Client: The target is a right handed beta helix domain-containing protein from Microcoleaceae, or one domain of it: MDGEGILMQECCGGTTVKNVMIKNNQGNAYIGLYKVQEINHATIENNQILGSDIFVMADTNNQPYRMNQVKIINNQVSGNILAKASLGGQGNEISGNRGNQGGKLEYSCSIEVNNNSGFNTQPCFPLR

The starting antibody Fv, numbered sequentially along each chain, is: VH: QVQLQQSGPELVRPGVSVKISCKGSGYTFTDYAMHWVKQSHAESLEWIGVIDPDDGDTNYNQKFKDKATMTVDISSSTAYLELARLTSEDSAIYYCARGFENEDFLEYWGQGTLVTVSS VL: DIVMTQTPKFLLVSAGDKVTITCKASQSVSFYLTWYQQKPGQSPKLLIYYFFDRLTGVPDRFTGSGYGTDFTFTISTVQAEDLAVYFCQQSNSKPLTFGGGTKVEIK

Consultant: Every structure and effect discussed here comes from prediction, and real binding may differ.

Client: Does combining H:F100→V, L:F31→H and L:Y49→T weaken the interaction? Heavy-chain H:F100 grazes target N62, while light-chain L:F31 packs on target F55 and L:Y49 hydrogen-bonds to N62.

Consultant: Yes, it is predicted to weaken, and no reliable pose emerges. Losing aromatic packing may matter, but no single swap can be blamed.

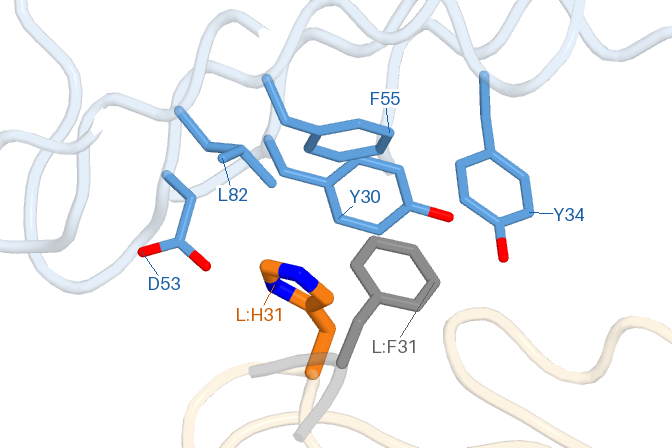
L:F31→H near target Y30, Y34, D53, F55 and L82, with the old side chain gray, the new one orange and the target blue. The close-ups each come from a single predicted structure, whose polar contacts are dashed; the description keeps to bonds found in a majority of the models.

Client: Evaluate L:Y32→D, L:R54→K and L:N92→D. L:Y32 lies against target K104 and hydrogen-bonds to E106; L:R54 brushes N61, and L:N92 brushes N80 and K104.

Consultant: The variant probably underperforms the running best, and its placement is uncertain. An aspartate replacing L:Y32 could repel E106.

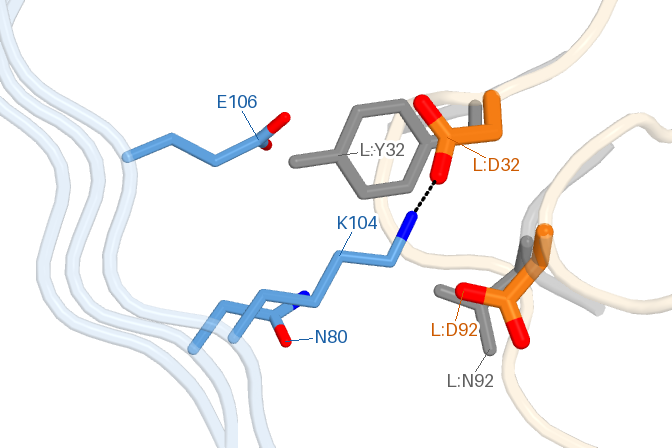
L:Y32→D and L:N92→D beside target N80, K104 and E106.

Client: Is L:T56→Q bad news for binding? The threonine only skims target N62.

Consultant: Neither good nor bad, by prediction. The glutamine finds no lasting contact, and gains elsewhere, including a salt bridge from H:E103 to target K84, seem to offset losses at L:Y32 and L:Y49. The starting design stays.

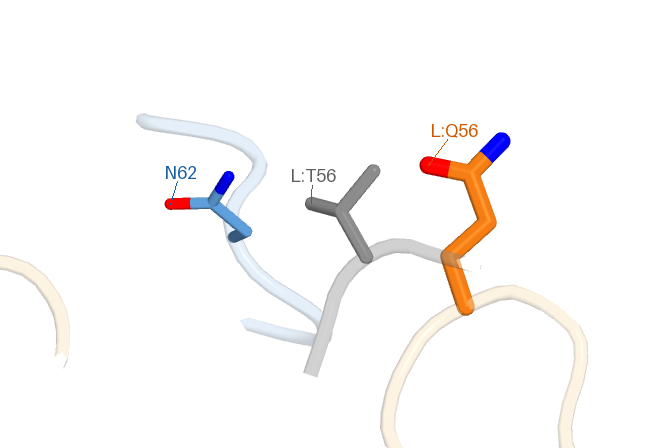
L:T56→Q near target N62.

Client: Do L:F31→P, L:Y32→W and L:R54→A weaken the interaction? The old residues meet target F55, the K104 and E106 pair, and, faintly, N61, respectively.

Consultant: Yes, binding is expected to weaken, with no dependable pose. Proline may distort CDR-L1, and tryptophan lacks the hydroxyl that reaches E106.

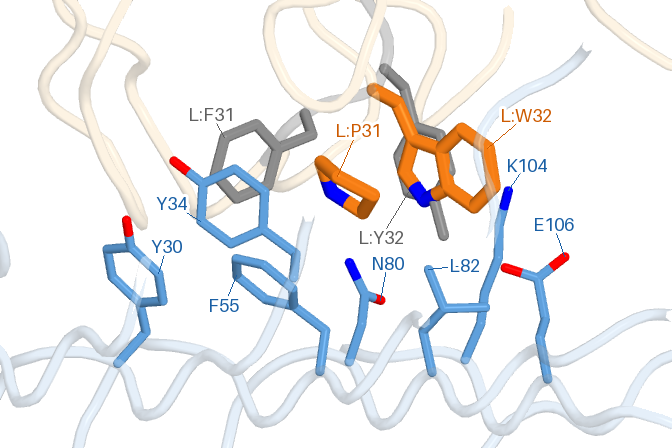
L:Y32→W and L:F31→P with target F55, N80, L82, K104 and E106.

Client: Evaluate L:Y49→N, L:F51→R and L:F52→V. L:Y49 bonds to target N62, L:F51 rests on F55, M57 and L82, and the L:F52 backbone bonds to K35.

Consultant: This probably underperforms the running best and cannot be placed confidently. Arginine seems ill suited to that hydrophobic patch, though all the swaps remove rings.

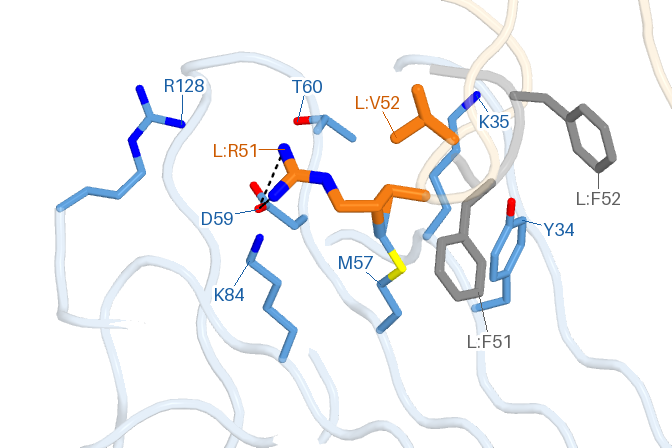
L:F51→R and L:F52→V near target Y34, K35, M57 and K84.

Client: Are H:F100→Y and L:N92→D bad news? H:F100 lightly touches target N62, and L:N92 lightly touches N80 and K104.

Consultant: Yes, bad news for predicted binding, and the pose is uncertain. Such slight contacts don't explain it. Both variants containing L:N92→D fall behind, but it never appears alone.

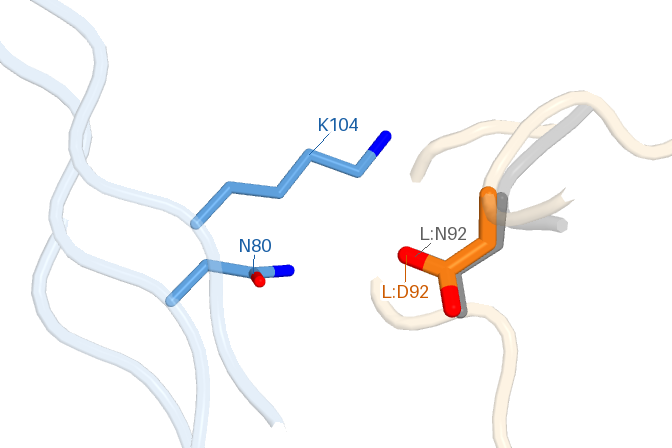
L:N92→D beside target N80 and K104.

Client: Does L:D53→L weaken the interaction? This CDR-L2 aspartate sits against target T60 and N61 and bonds to the N61 backbone.

Consultant: No, the modelled interaction tightens greatly, making this the running best. Leucine packs on target D59, so removing a negative charge near that acid plausibly helps. L:S30 and L:F31 now reach N80, and L:Y50 reaches L82, although L:F51 leaves M57 and L82 and L:Y49 loses N62.

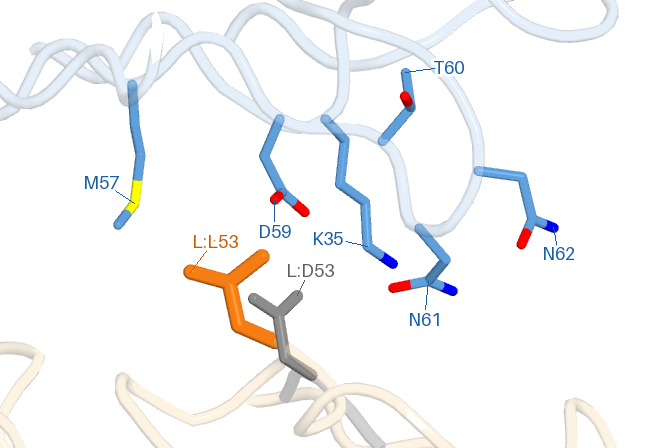
L:D53→L among target M57, D59, T60 and N61.

Client: Evaluate L:Y32→Q. The tyrosine now packs against target K104 and E106 and hydrogen-bonds to E106.

Consultant: It is predicted to fall far below the running best, with no trustworthy pose. Glutamine can hydrogen-bond too, so the ring's reach and packing probably matter.

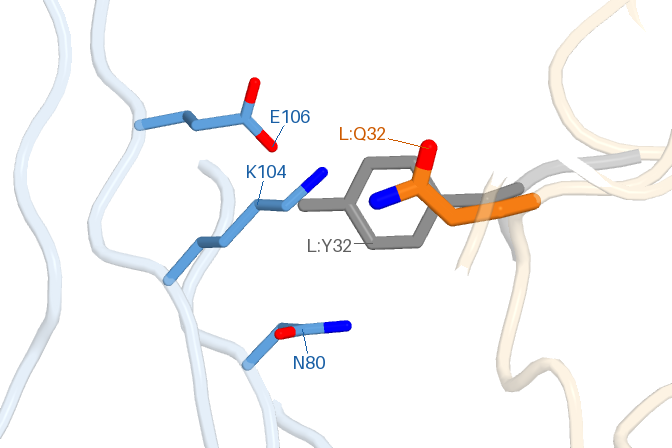
L:Y32→Q facing target N80, K104 and E106.

Client: Are H:E103→L and L:F31→V bad news? H:E103 forms a salt bridge with target K84 and leans on F125; L:F31 covers target D53, F55, N80 and L82.

Consultant: The prediction is neutral, so neither is kept. Leucine retains F125 and valine retains F55. New contacts may compensate for the rest: L:Y50 with K84 and E106, and L:Y67 with S52.

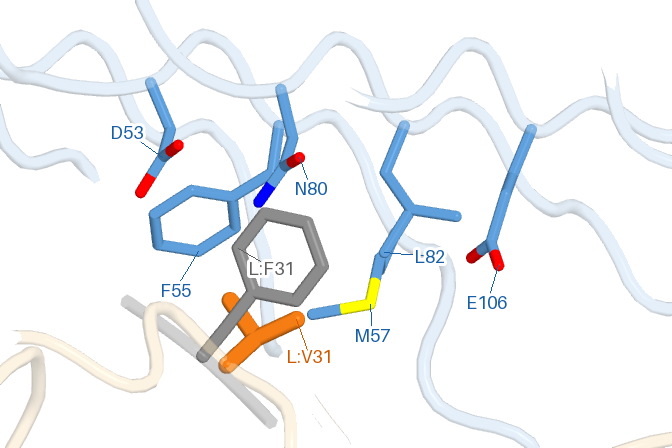
L:F31→V near target D53, F55, N80 and L82.

Client: Does L:Y49→D weaken the interaction? This framework tyrosine now just grazes target K84.

Consultant: Yes, predicted binding drops sharply, and no reliable pose remains. The contacts don't explain that, since an acid might be expected to suit lysine. Perhaps the ring supports the neighbouring binding loops.

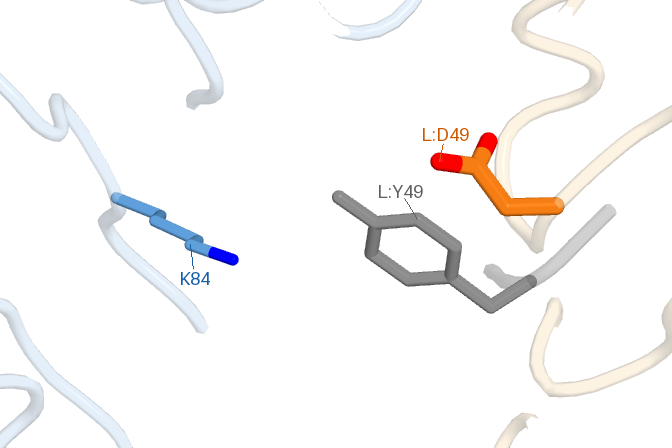
L:Y49→D beside target K84.

Client: Evaluate H:E103→R with L:L55→H. H:E103 pairs with target K84 and touches F125, while L:L55 has no consistent target contact.

Consultant: It probably outperforms the running best, and both swaps carry forward. Arginine keeps F125, forms a salt bridge with E106 and bonds to the P123 backbone, while L:Y50 settles against K84. The histidine makes no lasting contact, so arginine is the likelier contributor, though it isn't isolated.

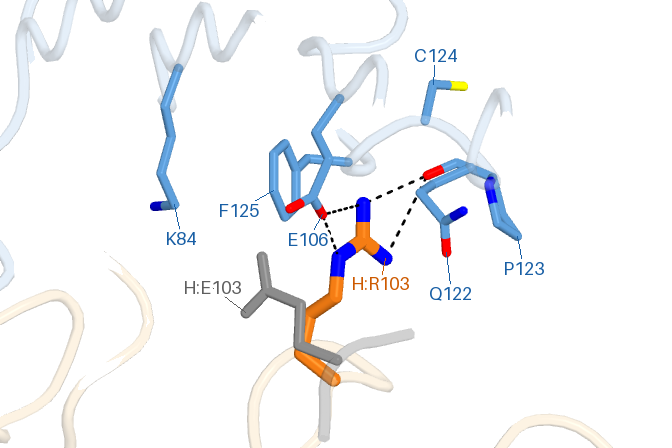
H:E103→R among target K84, E106, P123 and F125.

Client: Are H:R103→Q, L:L53→D and L:K94→R bad news? H:R103 engages target E106, P123 and F125, L:L53 rests on D59, and L:K94 has no stable contact.

Consultant: Yes, bad news for computed binding. Glutamine keeps only a hydrogen bond to E106, the aspartate merely skims M57 and the D59 to N61 loop, and L:R94 finds no steady partner. L:Y32 and L:Y50 also lose packing. The lost salt bridge and restored acid may both contribute.

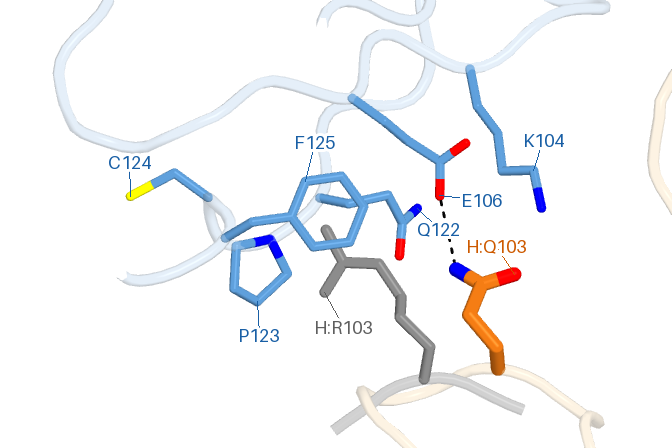
H:R103→Q near target E106, P123 and F125.

Client: Does L:F51→M weaken the interaction? The phenylalanine now lies on target Y34 and F55.

Consultant: No, the predicted interaction is essentially unaffected, and the running best stands. Methionine keeps F55, while L:Y50 bonds to E106, L:Y67 to S52 and the L:G64 backbone to K35. A flexible hydrophobic side chain apparently suffices here.

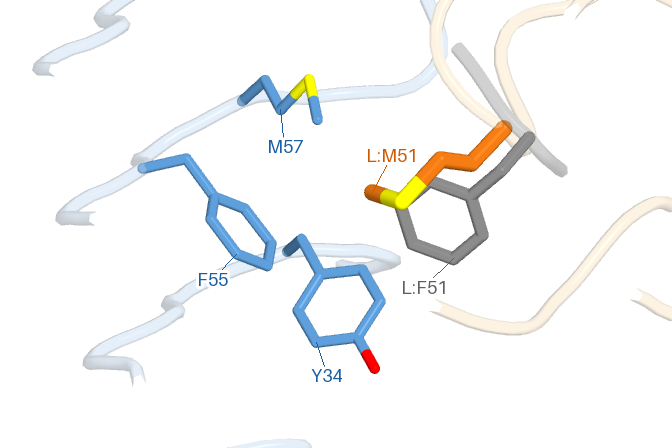
L:F51→M beside target Y34, F55 and M57.

Client: Evaluate H:R103→M with L:F31→M. The arginine holds target E106, P123 and F125; the phenylalanine spans target D53, F55, N80 and L82.

Consultant: It is expected to underperform the running best by a wide margin. H:M103 keeps only F125, and L:M31 loses N80. Losing arginine's polar contacts probably costs something, but the size is not fully explained, since leucine and valine were tolerated at these positions in an earlier background.

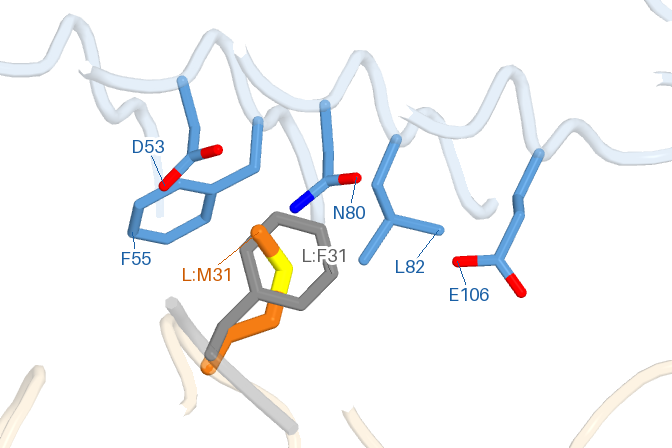
L:F31→M near target D53, F55, N80 and L82.

Client: Are H:D55→S, L:F51→M and L:F52→W bad news? H:D55 has no steady target contact, L:F51 touches target Y34 and F55, and L:F52 touches Y34, K35 and M57.

Consultant: No, good news for predicted binding, and all are kept. Methionine preserves Y34 and F55, tryptophan extends the old contacts to A58, and serine stays out of steady contact. L:Y49 gains K84, L:Y50 bonds to E106 and L:L53 reaches M57. Since L:F51→M alone is neutral, the larger ring is a plausible cause, but the serine or the combination could contribute.

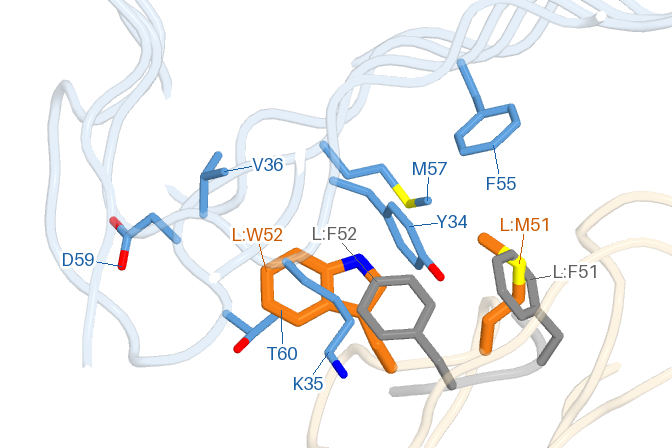
L:F52→W and L:F51→M against target Y34, K35, F55 and M57.

Client: Which design comes out best overall?

Consultant: That last variant, predicted to bind far better than the start, with a confidently modelled interface. It carries H:D55→S, H:E103→R, L:F51→M, L:F52→W, L:D53→L and L:L55→H: VH: QVQLQQSGPELVRPGVSVKISCKGSGYTFTDYAMHWVKQSHAESLEWIGVIDPDSGDTNYNQKFKDKATMTVDISSSTAYLELARLTSEDSAIYYCARGFENRDFLEYWGQGTLVTVSS VL: DIVMTQTPKFLLVSAGDKVTITCKASQSVSFYLTWYQQKPGQSPKLLIYYMWLRHTGVPDRFTGSGYGTDFTFTISTVQAEDLAVYFCQQSNSKPLTFGGGTKVEIK

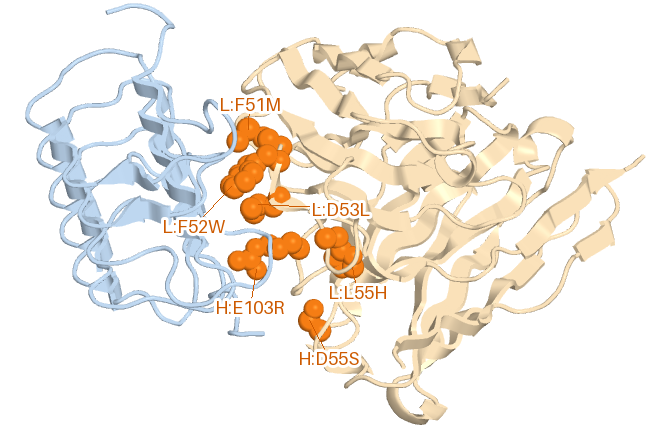
The whole final complex, with the target pale blue, the binder pale orange and side chains that differ from the start as orange spheres.

Client: What does this target want from a binder?

Consultant: The predictions favor broad light-chain packing over target Y34, F55, M57 and L82. That means phenylalanine at L:31, tyrosine at L:50, methionine or phenylalanine at L:51, a large aromatic at L:52, and leucine at L:53, the clearest single gain.

Around that patch, they favor polar partners: L:Y32 and L:Y50 for target E106, L:S30 for target D53 and N80, and L:Y67 for target S52 and D53. In CDR-H3, H:R103 pairs with E106 and H:E101 with K84, and both pack on F125.

They argue against an acid at L:53, near target D59, and against trading L:Y32 or L:Y49 for smaller polar residues. Replacing H:R103 also looks risky, although that evidence comes only from combined swaps.